Side-chain changes in a nanobody against an EIIA protein

The target is the ascorbate-specific PTS system EIIA component from Lactobacillales.

Target sequence: MIQDILEDEHIILQADANDWQDLIQIVSQPLIKDETITQQYVQAMIQSVNDFGPYIVIGKHLALAHARPEDGANKLGLSVATVKDPVRFGNTENDPVKIIFCLSAIDSFSHLNIMKYLVQLINDEEKTKQLDEVTTIEDFKKILLNG

Starting nanobody, numbered sequentially along the chain: QVQLVESGGGPVEAGGSLRLSCAASGRTSIIRLMAWFRQAPGKEREFLSVLDFPRNTASIADSVKGRFTMSRDPAKITVYLQMNGLKPEDTAVYYCAAGYVDLFDDEVLEEEFDDWGQGTQVTVSS

Predicted complex (target, then binder):
Amino acid sequence: MIQDILEDEHIILQADANDWQDLIQIVSQPLIKDETITQQYVQAMIQSVNDFGPYIVIGKHLALAHARPEDGANKLGLSVATVKDPVRFGNTENDPVKIIFCLSAIDSFSHLNIMKYLVQLINDEEKTKQLDEVTTIEDFKKILLNG
Amino acid sequence: QVQLVESGGGPVEAGGSLRLSCAASGRTSIIRLMAWFRQAPGKEREFLSVLDFPRNTASIADSVKGRFTMSRDPAKITVYLQMNGLKPEDTAVYYCAAGYVDLFDDEVLEEEFDDWGQGTQVTVSS
Repeated sequence: MIQDILEDEHIILQADANDWQDLIQIVSQPLIKDETITQQYVQAMIQSVNDFGPYIVIGKHLALAHARPEDGANKLGLSVATVKDPVRFGNTENDPVKIIFCLSAIDSFSHLNIMKYLVQLINDEEKTKQLDEVTTIEDFKKILLNG
Repeated sequence: QVQLVESGGGPVEAGGSLRLSCAASGRTSIIRLMAWFRQAPGKEREFLSVLDFPRNTASIADSVKGRFTMSRDPAKITVYLQMNGLKPEDTAVYYCAAGYVDLFDDEVLEEEFDDWGQGTQVTVSS
């Protein structure tokens, strides 16, 4: 499933983000460009972190950003960024963030399946270390999509 | 890999109160949601309440709003369901459930929960 929605254009390696708000905006850009999500969707994700704290930091150095479909999700999409310099979201257990995903889903089945896949990634510390260290999109996809 | 144990059920007179608890053990650090459901004899399982652990927010089903309240122990992975003004139609097996991914929207589905307790019986007499 992920291999069907994660295009090369959706992978940003070594992003140069100033802070966590900027990082959310950066990882969202490929999905805005192809109209998968709107700028309202991005603002909703940022506002949720302001309202509820860094709940999107779901594991060691890993964040998974998403909002409600009515906030501006037009179709199923996934993007990912690794960071040049790790970014703090304020999650004392899991900061700083090195890898962030952005998920757009328009149905609960796709949401559950992709979220479960990504959550299982946090249980594989070797894979997440490898993903942070790669320098090419080809190698990134190989590691992410294969065991 | 999370075990859930409900307690606090039992017989109660109409108009009375009960407080159910659900203790989670095992790999509790990955829990994002905990919820209460109930199932009366011959009926489908009914959503009652859910607590989002990372956001520390709760929601409650309209059918029991004002009577039931969900809360958590801040020191451990234990959730409670406070039930007031109990009626005979509240008679059911009450289940605790845990989920490891965020909710998609305001509609809470059983499929969003991966581990379930054995349930605790609540019986409300008239």

All structures and effects on binding described here are computed predictions, not laboratory measurements.

1. Changing F104->L and D105->E in the binder's CDR3 reduces predicted binding. F104 lies against target P69, H111 and the loop from A105 to S108; the smaller leucine lets go of I106 and S108, although E105 adds a hydrogen bond to S108. Binder T57 and D102 also lose packing. The effects of the changes cannot be separated, and the starting sequence remains the working design.

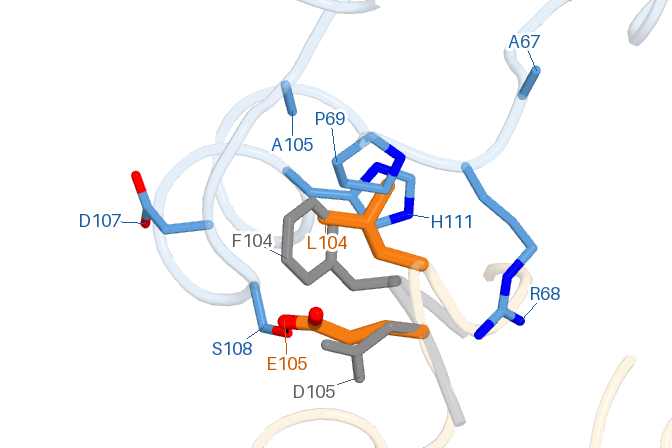
F104->L and D105->E near target P69, S108 and H111, with old side chains in gray, new ones in orange and target residues in blue. In every panel, a dashed line is a polar contact in that particular model; some don't hold up in repeat predictions, and the text doesn't count them.

2. With V101->I in CDR3, predicted affinity decreases. Valine rests on the target helix at M115 and K116. Isoleucine, one carbon larger, trades K116 for L112, and the neighboring binder D102 loses its contact with M115. The extra bulk may disturb how the loop sits on the helix.

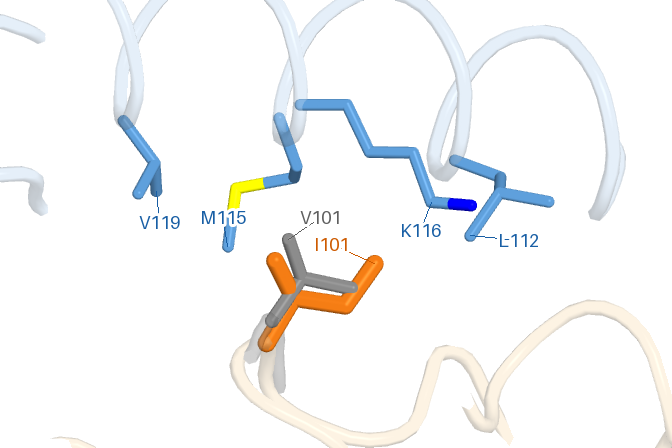
V101->I beside target L112, M115 and K116.

3. P54->V in CDR2 leaves predicted binding essentially unchanged. Proline touches target Y55, while valine also reaches F52, and binder D102 gains a hydrogen bond to target H111. However, binder R32 and R55 lose their hold on Y55. The gains and losses plausibly cancel, and proline stays.

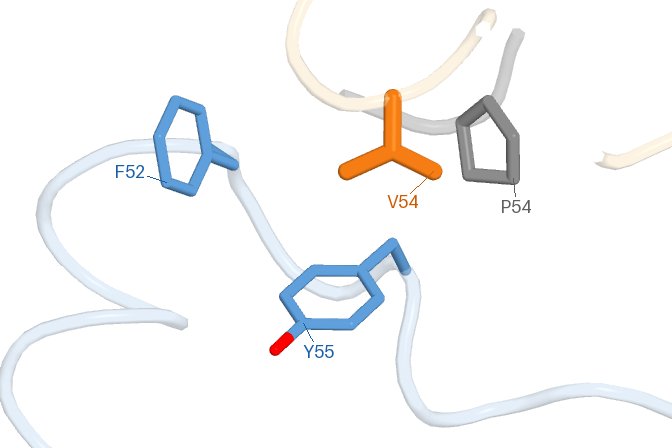
P54->V beside target F52 and Y55.

4. The variant carrying F104->I alone ranks lower. Isoleucine keeps target P69, A105, S108 and H111 but misses I106 and D107, which the aromatic ring reaches. A new hydrogen bond from binder D105 to target S108 apparently does not make up for the poorer coverage of this loop.

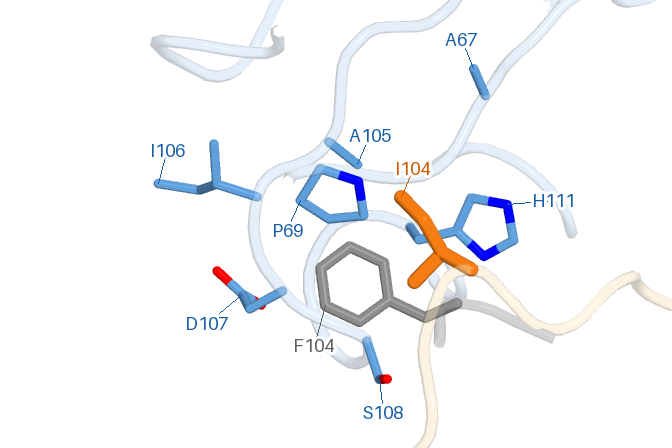
F104->I among target P69, I106, D107 and H111.

5. Combining Y100->L with F104->I in CDR3 gives a large predicted loss. Leucine packs against target V119, which tyrosine only grazes, and I104 behaves as in variant 4. Elsewhere, binder T57 leaves target F52, and binder D102 loses its backbone hydrogen bond to H111 and its packing on M115. Comparison with variant 4 suggests that Y100->L adds to the cost, perhaps because tyrosine supports the shape of CDR3.

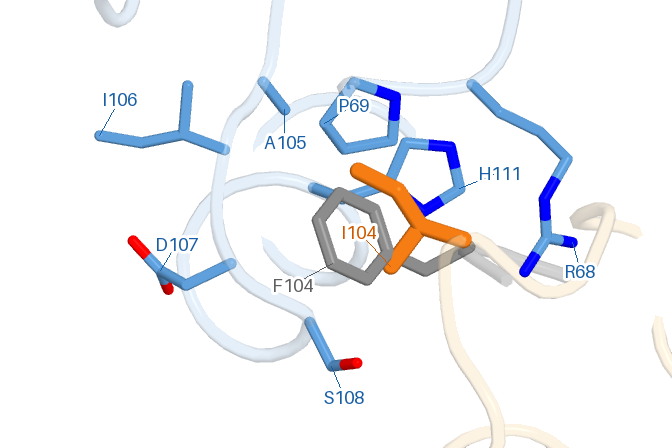
F104->I near target P69, A105, S108 and H111.

6. F104->Y with D105->A is predicted to destabilize the complex. Tyrosine preserves the ring's packing and adds hydrogen bonds to the target backbone at I106 and D107. Binder position 105 only brushes target R68, before and after. The contacts do not explain this result.

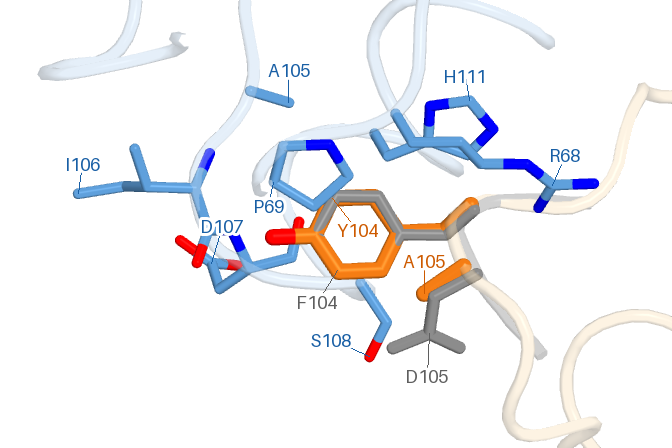
F104->Y and D105->A near target R68, I106 and D107.

7. D102->E in CDR3 reduces predicted binding. Aspartate hydrogen-bonds to target H66, packs against H66 and M115, and bonds to H111 through its own backbone. Glutamate has the same charge but makes only glancing contacts, suggesting that its additional methylene fits this site poorly.

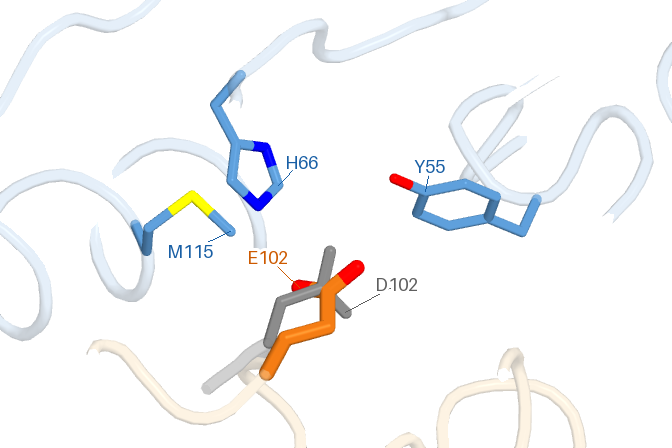
D102->E among target Y55, H66 and M115.

8. With D105->T and E112->M in CDR3, predicted binding is improved. Threonine packs against target P69, whereas aspartate merely skims R68. Methionine keeps the contact with target L112 and offers that leucine a nonpolar partner in place of a charged one. Binder V101 also gains L112 and binder E107 bonds to target S108, while D102 loses its backbone bond to target H111. Either change could be responsible, and both enter the working design.

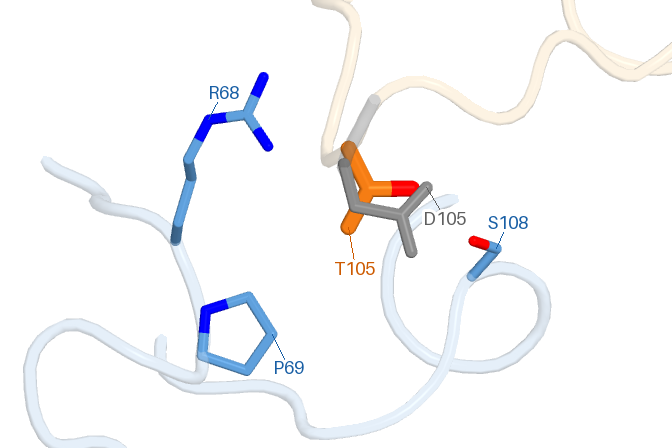
D105->T beside target R68, P69 and S108.

9. F104->I, now made alongside T105 and M112, increases predicted affinity. Isoleucine gives up target I106, D107 and S108, keeps P69, A105 and H111, and gains H66 and M115. Target S108 is taken up by other binder residues: T105 hydrogen-bonds to it, and E107 and L109 pack against it. Binder D102 loses M115. The same change ranks lower in variant 4, so the altered CDR3 apparently lets isoleucine settle differently while its neighbors hold the target loop. I104 joins the working design.

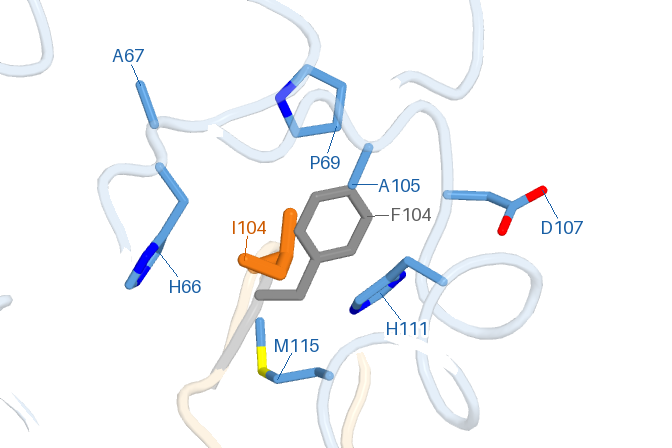
F104->I among target H66, P69, H111 and M115.

10. Applied to this working design, D102->E sharply reduces predicted binding. Glutamate keeps the hydrogen bond to target H66 and adds packing on Y55. Yet binder R55 loses its packing on target Y55, V101 on K116, and M112 on L112. Making room for the longer side chain may displace other parts of the interface.

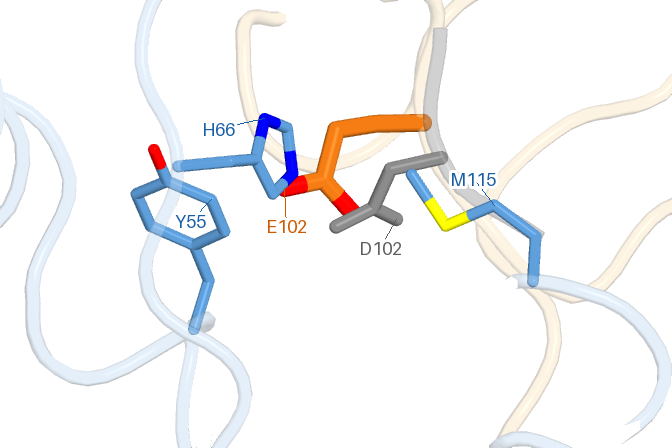
D102->E next to target Y55, H66 and M115.

11. The pair P54->V and E111->D ranks lower. Valine again adds target F52, and binder position 111 in CDR3 keeps its backbone hydrogen bond to target K116. Binder D102 gains bonding to target H111, but binder R27 loses its hydrogen bond to N123, as do R32 and R55 to Y55. These losses may outweigh the gains, though neither change can be blamed alone.

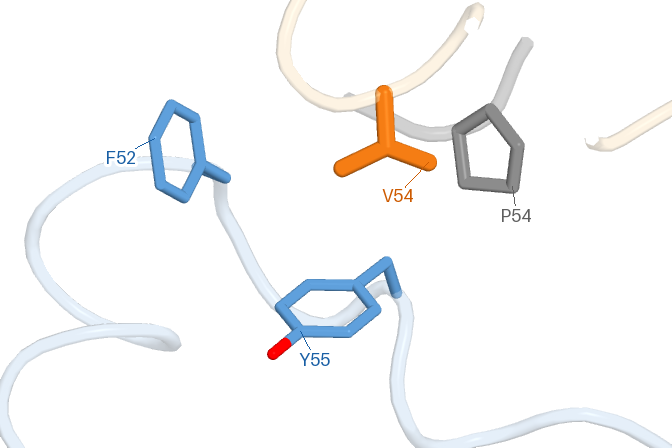
P54->V next to target F52 and Y55.

12. D106->S in CDR3 brings a predicted loss. Aspartate forms a salt bridge with target R68, whereas the short, neutral serine finds no lasting partner. The missing charge pair is the likely cause.

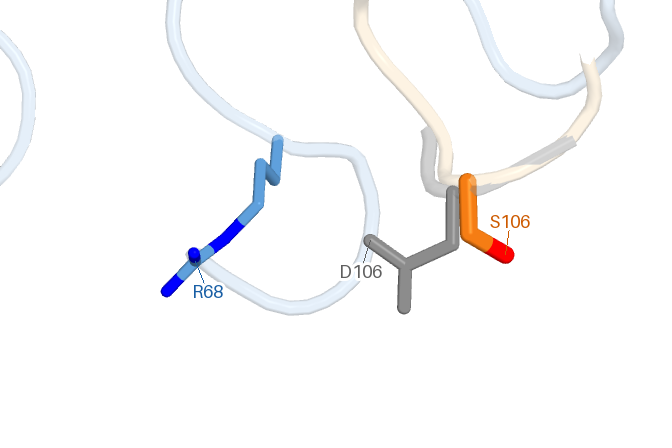
D106->S beside target R68.

13. When P54->V and V101->I are combined, predicted affinity decreases. Both add packing, V54 on target F52 and I101 on target L112, and binder D102 regains its backbone bond to H111. Meanwhile binder R27 loses target N123, and binder R55 loses Y55. As in variant 11, added nonpolar contact seems to come at the expense of the arginines' hydrogen bonds.

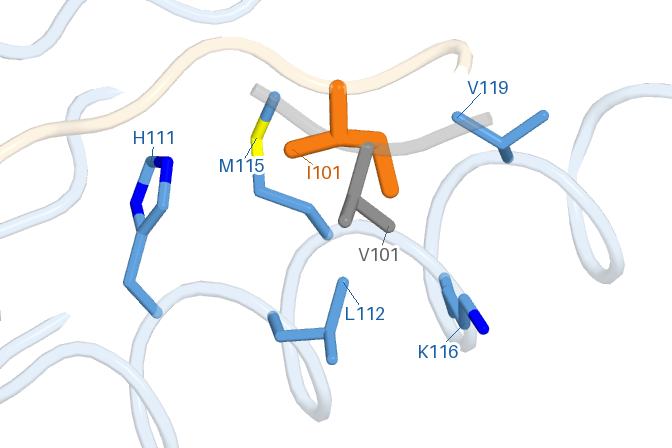
V101->I against target L112, M115 and K116.

14. R32->Q in CDR1 is predicted to destabilize the complex greatly. Arginine hydrogen-bonds to the backbone of target Y55 and lies against I58; the shorter glutamine holds neither. Binder R27 also loses target N123, and binder I104 loses H66 and M115, despite new hydrogen bonds to target H111 and R68. The arginine's reach probably helps position the binder as a whole.

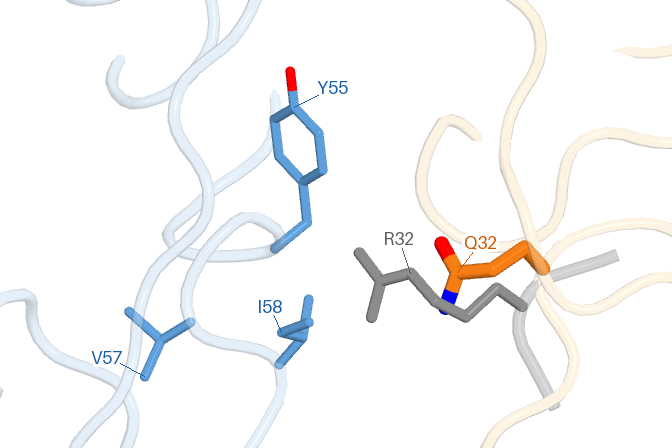
R32->Q near target Y55, V57 and I58.

15. After L109->T in CDR3, predicted binding is about the same. Leucine touches target S108 and F109, while threonine makes no persistent contact, so this packing appears to contribute little. The working design keeps leucine.

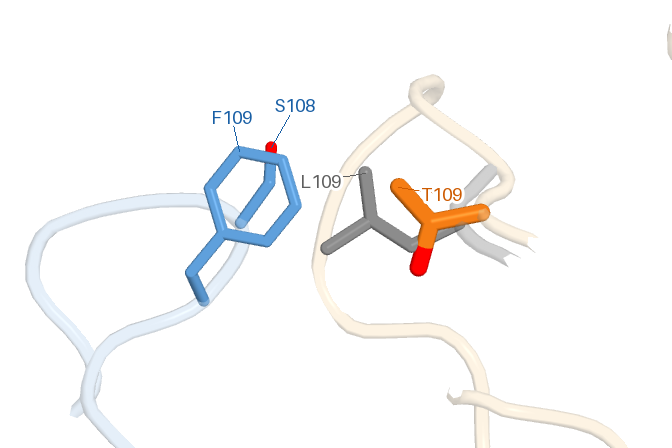
L109->T beside target S108 and F109.

16. R55->Q in CDR2 lowers predicted affinity. The binder's arginine lies against target F52 and Y55 and hydrogen-bonds to the tyrosine. Glutamine retains only F52. A long side chain with a flat, cationic end is probably the better match for this aromatic patch.

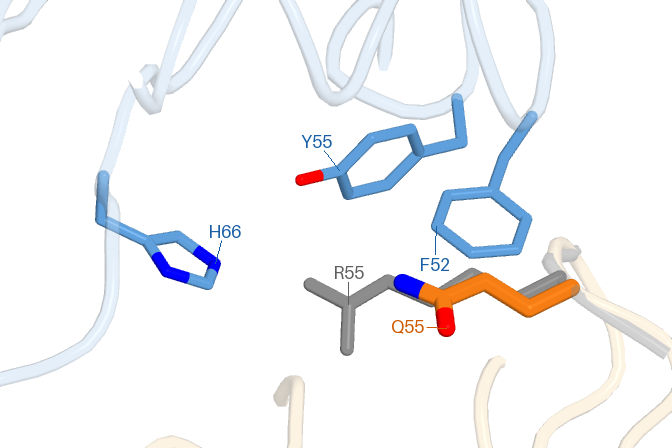
R55->Q near target F52 and Y55.

17. D102->E together with E111->D ranks far lower. E102 holds target H66 and adds Y55 packing and a backbone bond to H111, while D111 preserves the backbone bond to target K116. However, binder V101 loses K116, I104 loses M115, and E107 loses its hydrogen bond to S108. Variant 10 shows that D102->E alone can produce a predicted loss this large.

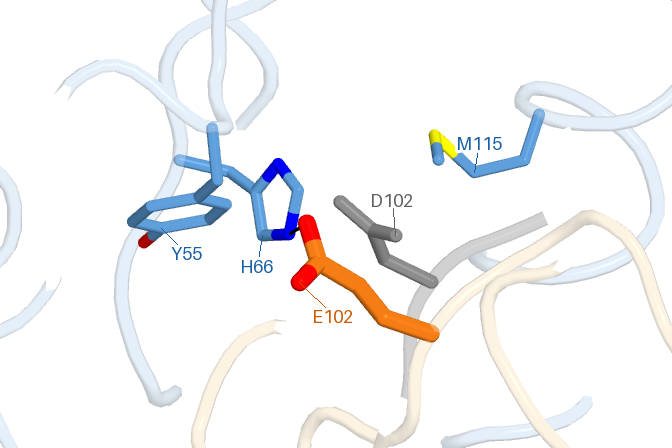
D102->E with target Y55, H66 and M115.

The best design is variant 9, which carries F104->I, D105->T and E112->M and ranks higher than the start in predicted binding: QVQLVESGGGPVEAGGSLRLSCAASGRTSIIRLMAWFRQAPGKEREFLSVLDFPRNTASIADSVKGRFTMSRDPAKITVYLQMNGLKPEDTAVYYCAAGYVDLITDEVLEEMFDDWGQGTQVTVSS

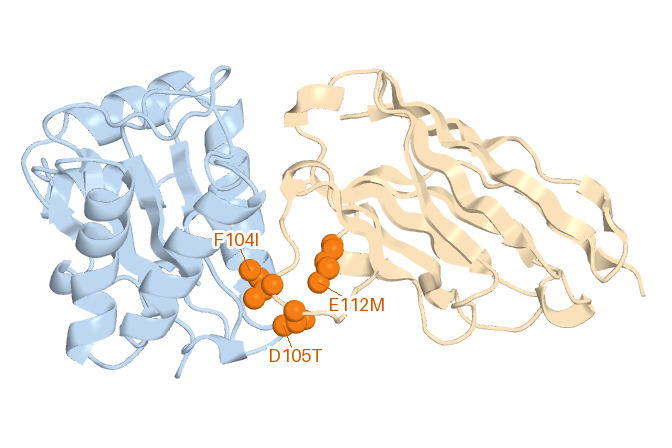
The whole final complex, with the target in pale blue, the binder in pale orange and the side chains changed from the start as orange spheres.

The predictions favor a binder whose CDR3 combines well-placed acids with fitted nonpolar side chains. They prefer a short aspartate at 102 for target H66, an aspartate at 106 for target R68, and valine at 101 against target M115 and K116. Isoleucine at 104, among target H66, P69, H111 and M115, is favored when threonine at 105 meets P69 and S108 and methionine at 112 meets L112; without that pair, phenylalanine ranks higher. Outside CDR3, the predictions favor arginines at binder positions 32 and 55, around target Y55. Binder R27 and D114 pair with target N123 and K116 but are not themselves varied, while single changes at binder positions 54 and 109 are tolerated.

The predictions most strongly disfavor lengthening binder D102, shortening R32, and pairing Y100->L with F104->I in the starting sequence. They also disfavor enlarging V101 and neutralizing D106 or R55. A new local contact is a poor guide by itself, because it often comes with losses elsewhere in the modelled interface.